# Reshaping a nanobody against an excisionase family protein

The starting design is a 125-residue nanobody: EVQLVESGGGLVQPGGSLRLSCAASGFDFDDYRMSWVRQAPGKGLEWVATILAVLGRKYYVDSVKGRFTISRDNAKKSLYLQMNSLRAEDTAVYYCARGDENSPAISGPFAFDHRGQGTLVTVSS

Its target is an excisionase family DNA binding protein from Nocardiopsaceae: MSPQAASVSDPNELLKVSEVCRELRISRSTWDRMVRLNEAPRMKRMGGKRGEIRVRRRWLDEWLENNAG

Backbone model:
């Protein structure tokens, strides 16, 4: 399969934390540190207080765009 | 106990360059956003740049984009500002500022909880 050629960016696509970490090339512990320090992309917990965390593609893209350094 | 000590200021001609340093002590530097703010003569404080703690993401006020680069060295507990293509309007006292860990803000009056004593940068012909 072609990793980039198979994907047209869907801004409403829901990404799991594991998928976000893979795209950013970070560990889960780094993700958890980003969340604790208020540095992570916007996210939503699905299905109540113990539900899975999801990140919309649009939120990740916006977060990446704001990294102008 | 928190200490932030700036250095590297001086007199420079327009178009010149300076590199500011800030030595941090008394806190876990690696866990804090760090910023440069400046105060021109007779003016209020202006936020210049912020570097985040985890991935080192960088943010700049529009007037310095492309000319200034913020960086950090967590091993040395140090913050830096490389200033290129300096202009007369960059003349100011530059302060190293530590981000408030309880606020997501990168600028504004509640974004910082400590500030150093500053280093003077003068850009003049």
């Amino acid at each position: 399969m072609s990793p980039q050629a198979a994907s047209v960016s869907d801004p409403n696509e829901l990404l799991k934390v594991s998928e976000v970490c893979r795209e950013l090339r970070i560990s889960r512990s780094t993700w958890d540190r980003m969340v604790r320090l208020n540095e992570a992309p916007r996210m939503k917990r699905m299905g109540g207080k113990r539900g899975e965390i999801r990140v919309r593609r649009r939120w990740l893209d916006e977060w990446l765009e704001n990294n102008a350094g | 106990e928190v200490q932030l000590v700036e250095s590297g200021g001086g007199l420079v001609q327009p178009g010149g360059s300076l590199r500011l340093s800030c030595a941090a002590s008394g806190f876990d530097f690696d866990d804090y956003r760090m910023s440069w703010v400046r105060q021109a003569p007779g003016k209020g404080l202006e936020w210049v740049a912020t570097i985040l703690a985890v991935l080192g993401r960088k943010y700049y006020v529009d007037s310095v984009k492309g000319r200034f680069t913020i960086s950090r060295d967590n091993a040395k507990k140090s913050l830096y500002l490389q200033m290129n293509s300096l202009r007369a309007e960059d003349t100011a006292v530059y302060y190293c500022a530590r981000g408030d860990e309880n606020s997501p803000a990168i600028s504004g009056p509640f974004a910082f909880d400590h500030r150093g004593q500053g280093t003077l940068v003068t850009v003049s012909s």

All structures and binding outcomes here are predictions, with no measurements behind them. Residues are numbered sequentially along each chain, not by an antibody scheme.

Two nanobody loops make the initial interface. In CDR1, Asp30 and Asp31 engage target Arg33, while the binder's own Arg33 hydrogen bonds to the backbone of target Leu37 and Asn38. In CDR2, Leu52, Ala53 and Val54 gather around target Glu39, and Val54 and Leu55 cover target Met34. Binder Leu55 and Arg57 lean on target Trp63, and Tyr59 rests against target Asn66. This is the first working design, and each mutant is built on and compared with whichever is current.

Mutant 1. Leu52Ile with Leu55Pro is far less likely to bind, by the model. The leucines lay against target Glu39, Met34 and Trp63, and the mutant has no reliable placement. Proline may distort CDR2 and uncover a hydrophobic patch, though either substitution could be responsible.

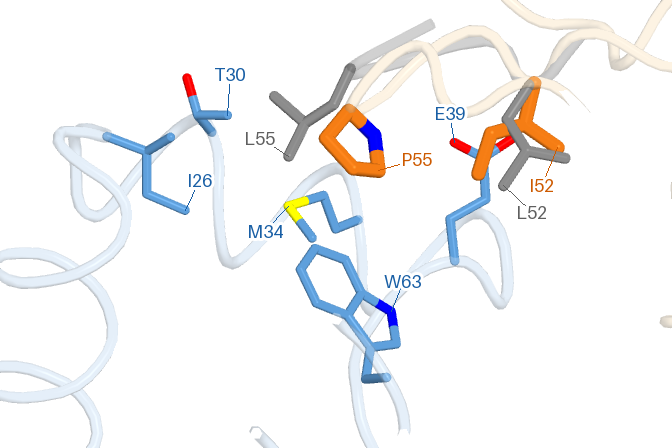
Leu52Ile and Leu55Pro overlaid on the earlier pose near target Met34, Glu39 and Trp63, with old side chains gray, new ones orange and target residues blue. In every panel, a dashed line is a polar contact in that particular model; only those that persist from model to model count as bonds in the text.

Mutant 2. Arg33Glu and Lys58Trp make predicted binding much less likely. Binder Arg33 donated hydrogen bonds to the target backbone, which glutamate's side chain cannot do, and nearby target Glu39 may repel it. Lys58 only grazed the target. No dependable pose emerges to test this explanation.

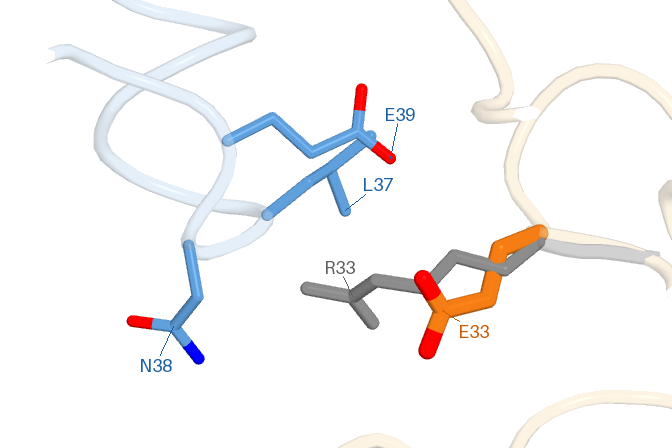
Arg33Glu overlaid on the earlier pose beside target Leu37, Asn38 and Glu39.

Mutant 3. With Asp31Leu and Arg33Tyr, the model finds binding far less likely. Leucine cannot keep the salt bridge to target Arg33, and tyrosine probably cannot reproduce arginine's backbone bonds. With both CDR1 anchors altered, the placement is uncertain.

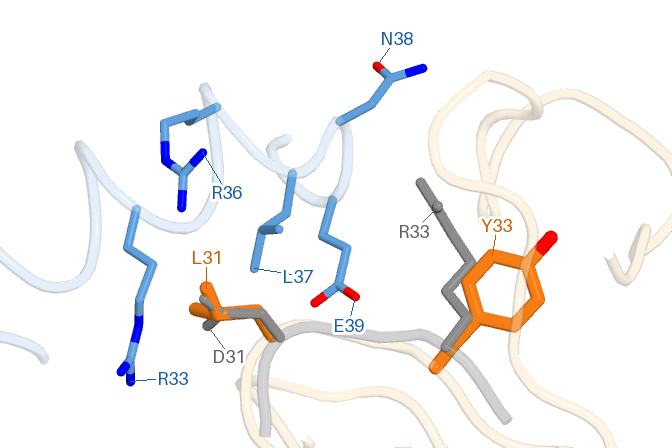
Asp31Leu and Arg33Tyr with target Arg33 and Arg36 through Glu39.

Mutant 4. Asp31Ser, Arg57His and Lys58Gln leave the modelled chance of binding about the same. Ser31 gives up the salt bridge, and Gln58 stays peripheral. His57 still lies on target Trp63, and both it and binder Tyr59 now hydrogen bond to target Asn67, perhaps offsetting the loss. The starting design stays.

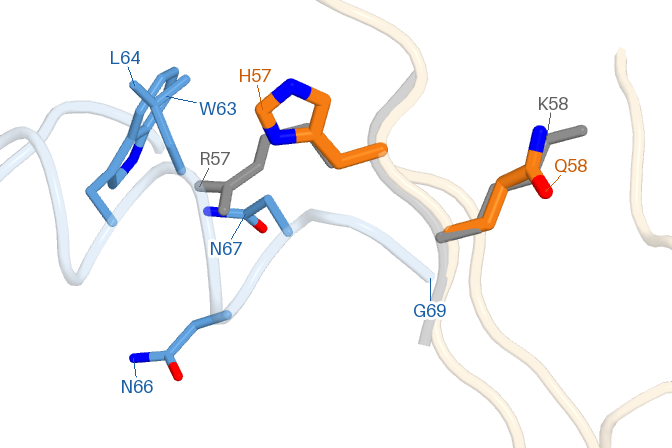
Arg57His and Lys58Gln near target Trp63, Asn67 and Gly69.

Mutant 5. Asp31Glu with Lys58Thr is more likely to bind, by the model, and becomes the working design. Glutamate keeps the negative charge but is one carbon longer, and here it pairs with target Arg36 as well as Arg33. Thr58 only brushes target Asn67, so the added reach is a plausible cause, though it is not tested alone.

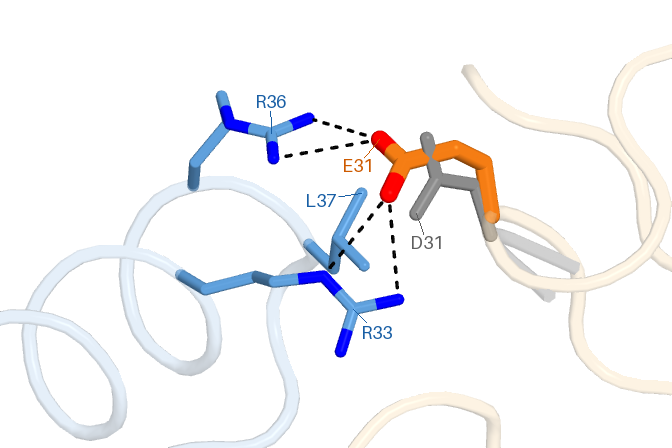
Asp31Glu with target Arg33, Arg36 and Leu37.

Mutant 6. Leu52Lys and Thr58Phe lower the predicted likelihood of binding. Lys52 still meets target Glu39, and Phe58 adds contacts with target Asn67 and Gly69. However, binder Arg33 loses its bond to target Leu37 and a salt bridge to Glu39, possibly because a second positive charge displaces it.

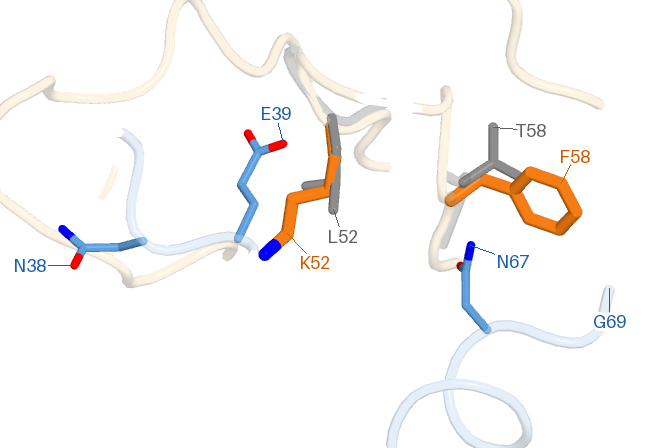
Leu52Lys and Thr58Phe with target Asn38, Glu39, Asn67 and Gly69.

Mutant 7. Combining Asp30Asn, Glu31Trp and Arg57Trp makes binding far less likely in the model. Two acids facing the target's arginines disappear, and a bulky ring replaces the arginine that bonded to target Trp63. Lost charge pairing and crowding are both plausible, but there is no trustworthy pose to inspect.

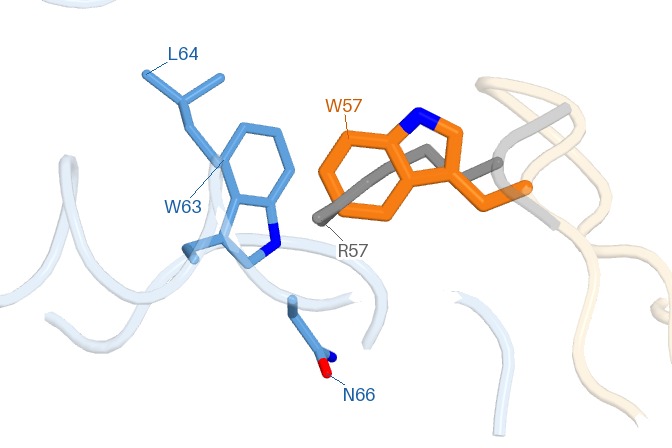
Arg57Trp beside target Trp63, Leu64 and Asn66.

Mutant 8. Val54Glu plus Arg57Phe is predicted to be much less likely to bind. Val54 sat against target Arg33 and Met34, with a backbone hydrogen bond to Glu39. Glutamate there would put charge on a greasy surface beside another acid, while Phe57 lacks arginine's hydrogen bond donors. The mutant finds no convincing fit.

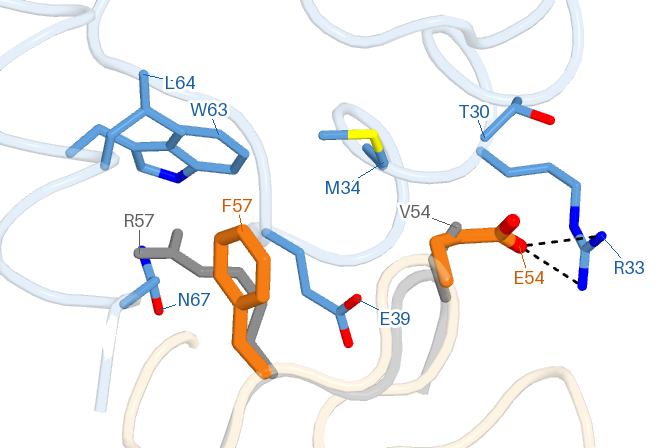
Val54Glu and Arg57Phe with target Arg33, Met34, Glu39 and Trp63.

Mutant 9. Arg57Ile, Ala105Val and Ile106Trp raise the modelled likelihood of binding, and all three carry forward. Ile57 loses a hydrogen bond but stays against target Trp63. In CDR3, two positions without lasting contacts join in: Val105 pairs backbones with target Asn38 and touches Glu39, while Trp106 spreads over target Pro41 and Arg42. Binder Leu55 also reaches target Ile26, and Glu101 bonds to target Asn38. The broader interface probably explains the gain.

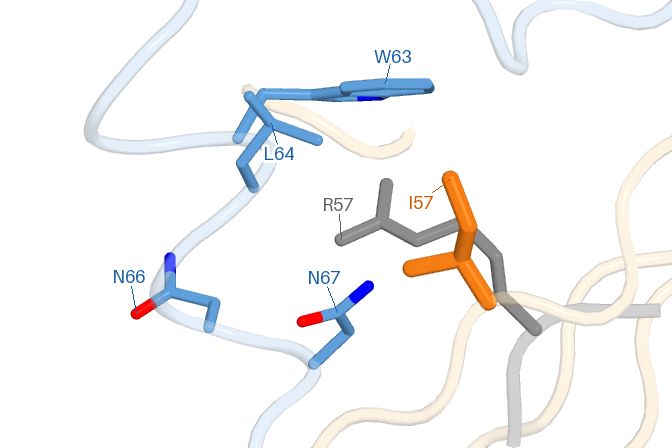
Arg57Ile near target Trp63, Asn66 and Asn67.

Mutant 10. After Ile57Asn and Val105Asn, the model considers binding less likely. Asn57 keeps target Asn67 but leaves Trp63, Asn105 makes no lasting contact, and binder Arg33 loses its bond to target Asn38. Small amides seem poor replacements for these branched hydrocarbons.

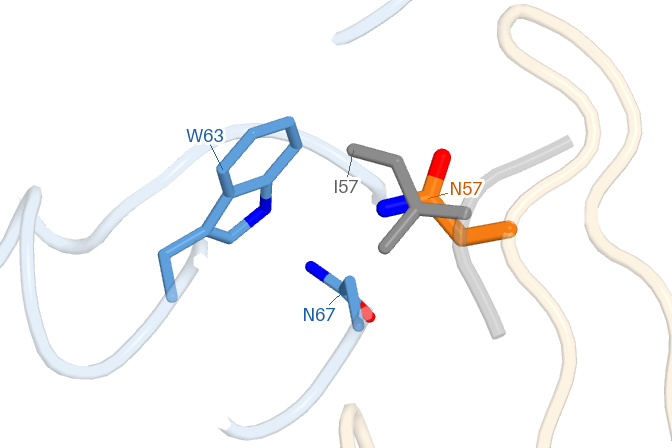
Ile57Asn with target Trp63 and Asn67.

Mutant 11. Arg33Tyr, Val54Tyr and Tyr59Asn sharply reduce the predicted chance of binding. They remove the arginine that holds the target backbone, put a large ring in valine's place by target Met34, and shorten the side chain that reached target Trp63 and Asn66. With no reliable pose, the effects cannot be separated.

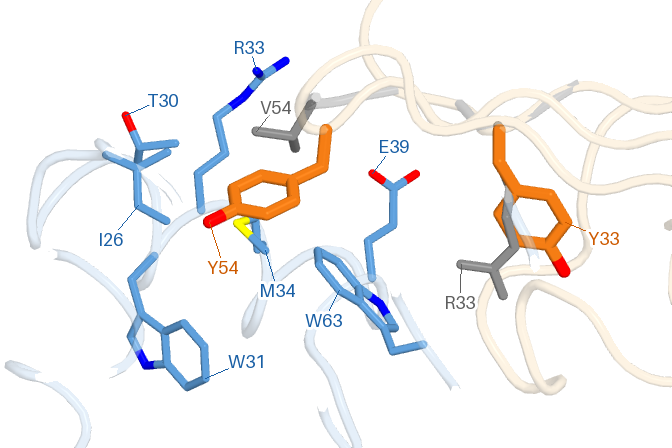
Val54Tyr and Arg33Tyr overlaid on the earlier pose near target Thr30, Met34 and Glu39.

Mutant 12. The design with Arg33Tyr, Pro104Ser and Trp106Tyr is less likely to bind, by the model. Tyr106 still covers target Pro41 and Arg42, and position 104 remains marginal. Suspicion falls on Tyr33, which merely skims target Glu39 where arginine made backbone hydrogen bonds.

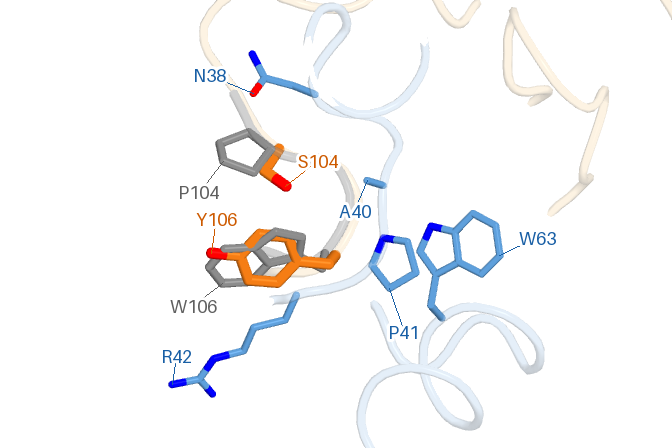
Trp106Tyr and Pro104Ser with target Asn38, Pro41 and Arg42.

Mutant 13. Glu31Asp and Trp106Ile restore two starting residues, and predicted binding becomes less likely. Asp31 keeps the salt bridge to target Arg33, but Ile106 loses hold of target Pro41 and Arg42, suggesting that this patch needs a broad ring. Contacts from binder Arg33 to target Asn38 and from Leu55 to target Ile26 also go.

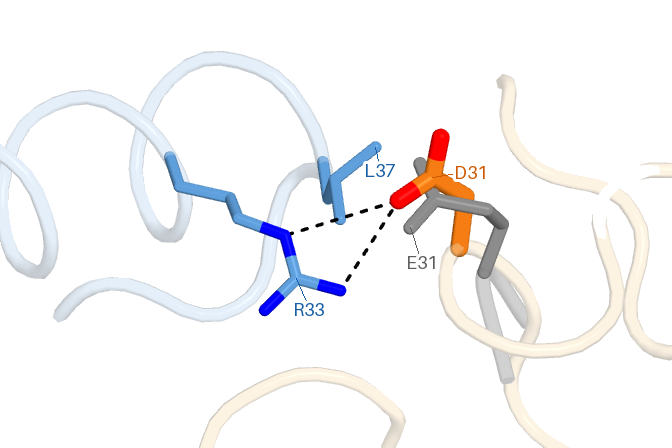
Glu31Asp beside target Arg33 and Leu37.

Mutant 14. With Ile57Val and Asn102Asp, binding is less likely in the model. Valine is just one carbon smaller, yet no longer reaches target Trp63. Position 102 hardly meets target Asn38 in either form, so lost packing is the likelier cause, although the new charge could matter.

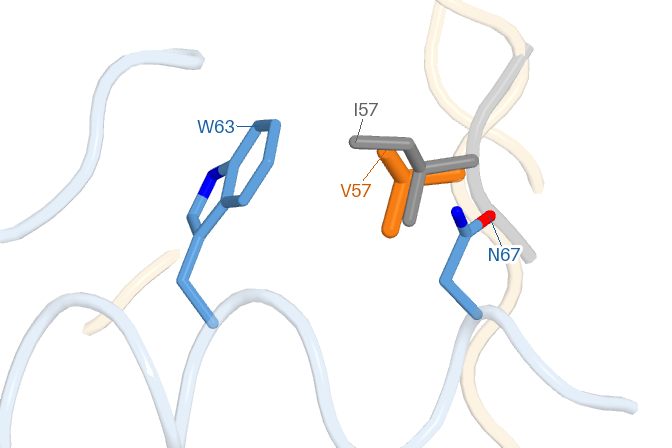
Ile57Val with target Trp63 and Asn67.

Mutant 15. Thr58Asn and Tyr59His lower the computed chance of binding. Asn58 drops a backbone bond to target Asn67 that Thr58 makes in the working design, and His59 trades tyrosine's bond to target Trp63 for bonds to Asn66 and Asn67. Binder Arg33 and Val105 both lose bonds to target Asn38, so the new contacts may come at the expense of the overall fit.

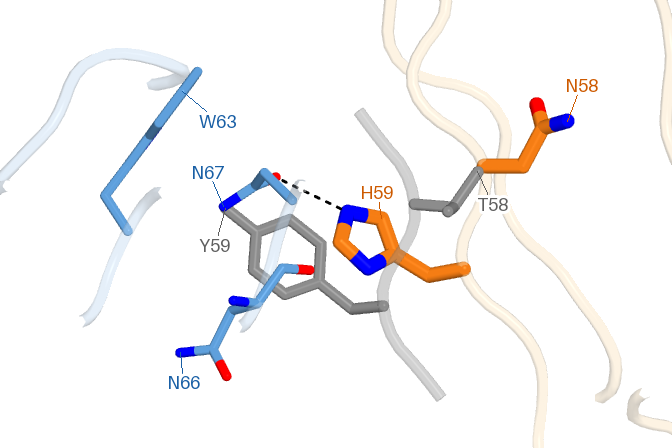
Thr58Asn and Tyr59His near target Trp63, Asn66 and Asn67.

Mutant 16. Arg33Ser with Leu52His is far less likely to bind, by the model. His52 still lies against target Glu39, but serine appears too short to bond to the backbone of target Leu37 and Asn38. Binder Val105 loses its backbone pairing too.

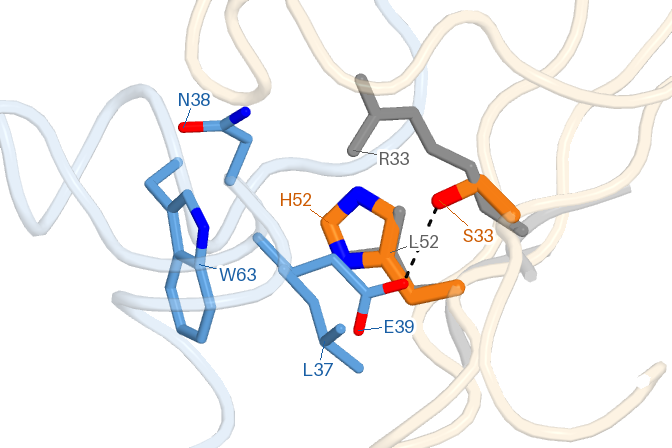
Arg33Ser and Leu52His with target Leu37, Asn38 and Glu39.

Mutant 17. Glu31Asp and Trp106Tyr leave predicted binding about as likely as before, and neither is kept. The salt bridge to target Arg33 and the packing on Pro41 and Arg42 both survive. This design differs from mutant 13 only in having tyrosine rather than isoleucine at 106, which supports the value of an aromatic ring there.

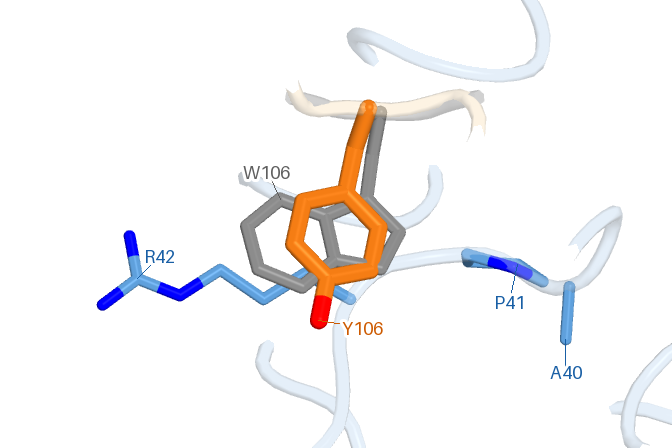
Trp106Tyr beside target Ala40, Pro41 and Arg42.

Mutant 18. Glu101Tyr and Ser103Tyr make binding more likely in the model, and both are kept. Tyr101 retains the backbone hydrogen bond to target Asn38 and adds packing against Leu37. Tyr103, like serine, only grazes target Asn38, but binder Pro104 now settles against it. Covering the leucine may help, though the two substitutions are not tested separately.

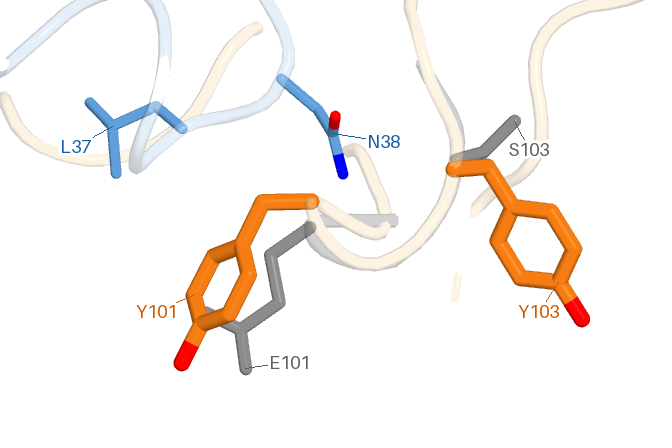
Glu101Tyr and Ser103Tyr with target Leu37 and Asn38.

Mutant 18 is the best design overall: EVQLVESGGGLVQPGGSLRLSCAASGFDFDEYRMSWVRQAPGKGLEWVATILAVLGITYYVDSVKGRFTISRDNAKKSLYLQMNSLRAEDTAVYYCARGDYNYPVWSGPFAFDHRGQGTLVTVSS

It carries Asp31Glu, Arg57Ile, Lys58Thr, Glu101Tyr, Ser103Tyr, Ala105Val and Ile106Trp. By the model it is far more likely to bind than the starting design, although confidence in its interface is only moderate.

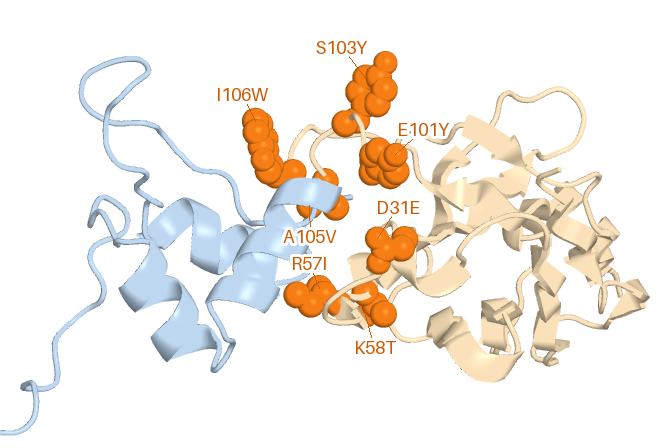
The final complex, with the target pale blue, the binder pale orange and side chains that differ from the start as orange spheres.

The predictions favor a binder that holds the target's Leu37 to Glu39 stretch with all three loops. In CDR1, they favor an acid at 31 facing the target's arginines, and arginine at 33 to bond to its backbone. Every mutant replacing that arginine fares worse, though always alongside other substitutions. In CDR2, they favor hydrophobic Leu52, Val54 and Leu55, a side chain at 57 long enough to reach target Trp63, such as isoleucine, and tyrosine at 59. In CDR3, they favor Tyr101 against target Leu37, Val105 along the target backbone, and tryptophan or tyrosine at 106. Combinations that bring proline to 55, charge or bulk to 54, lysine to 52, or asparagine to 57 and 105 are the ones the predictions suggest avoiding.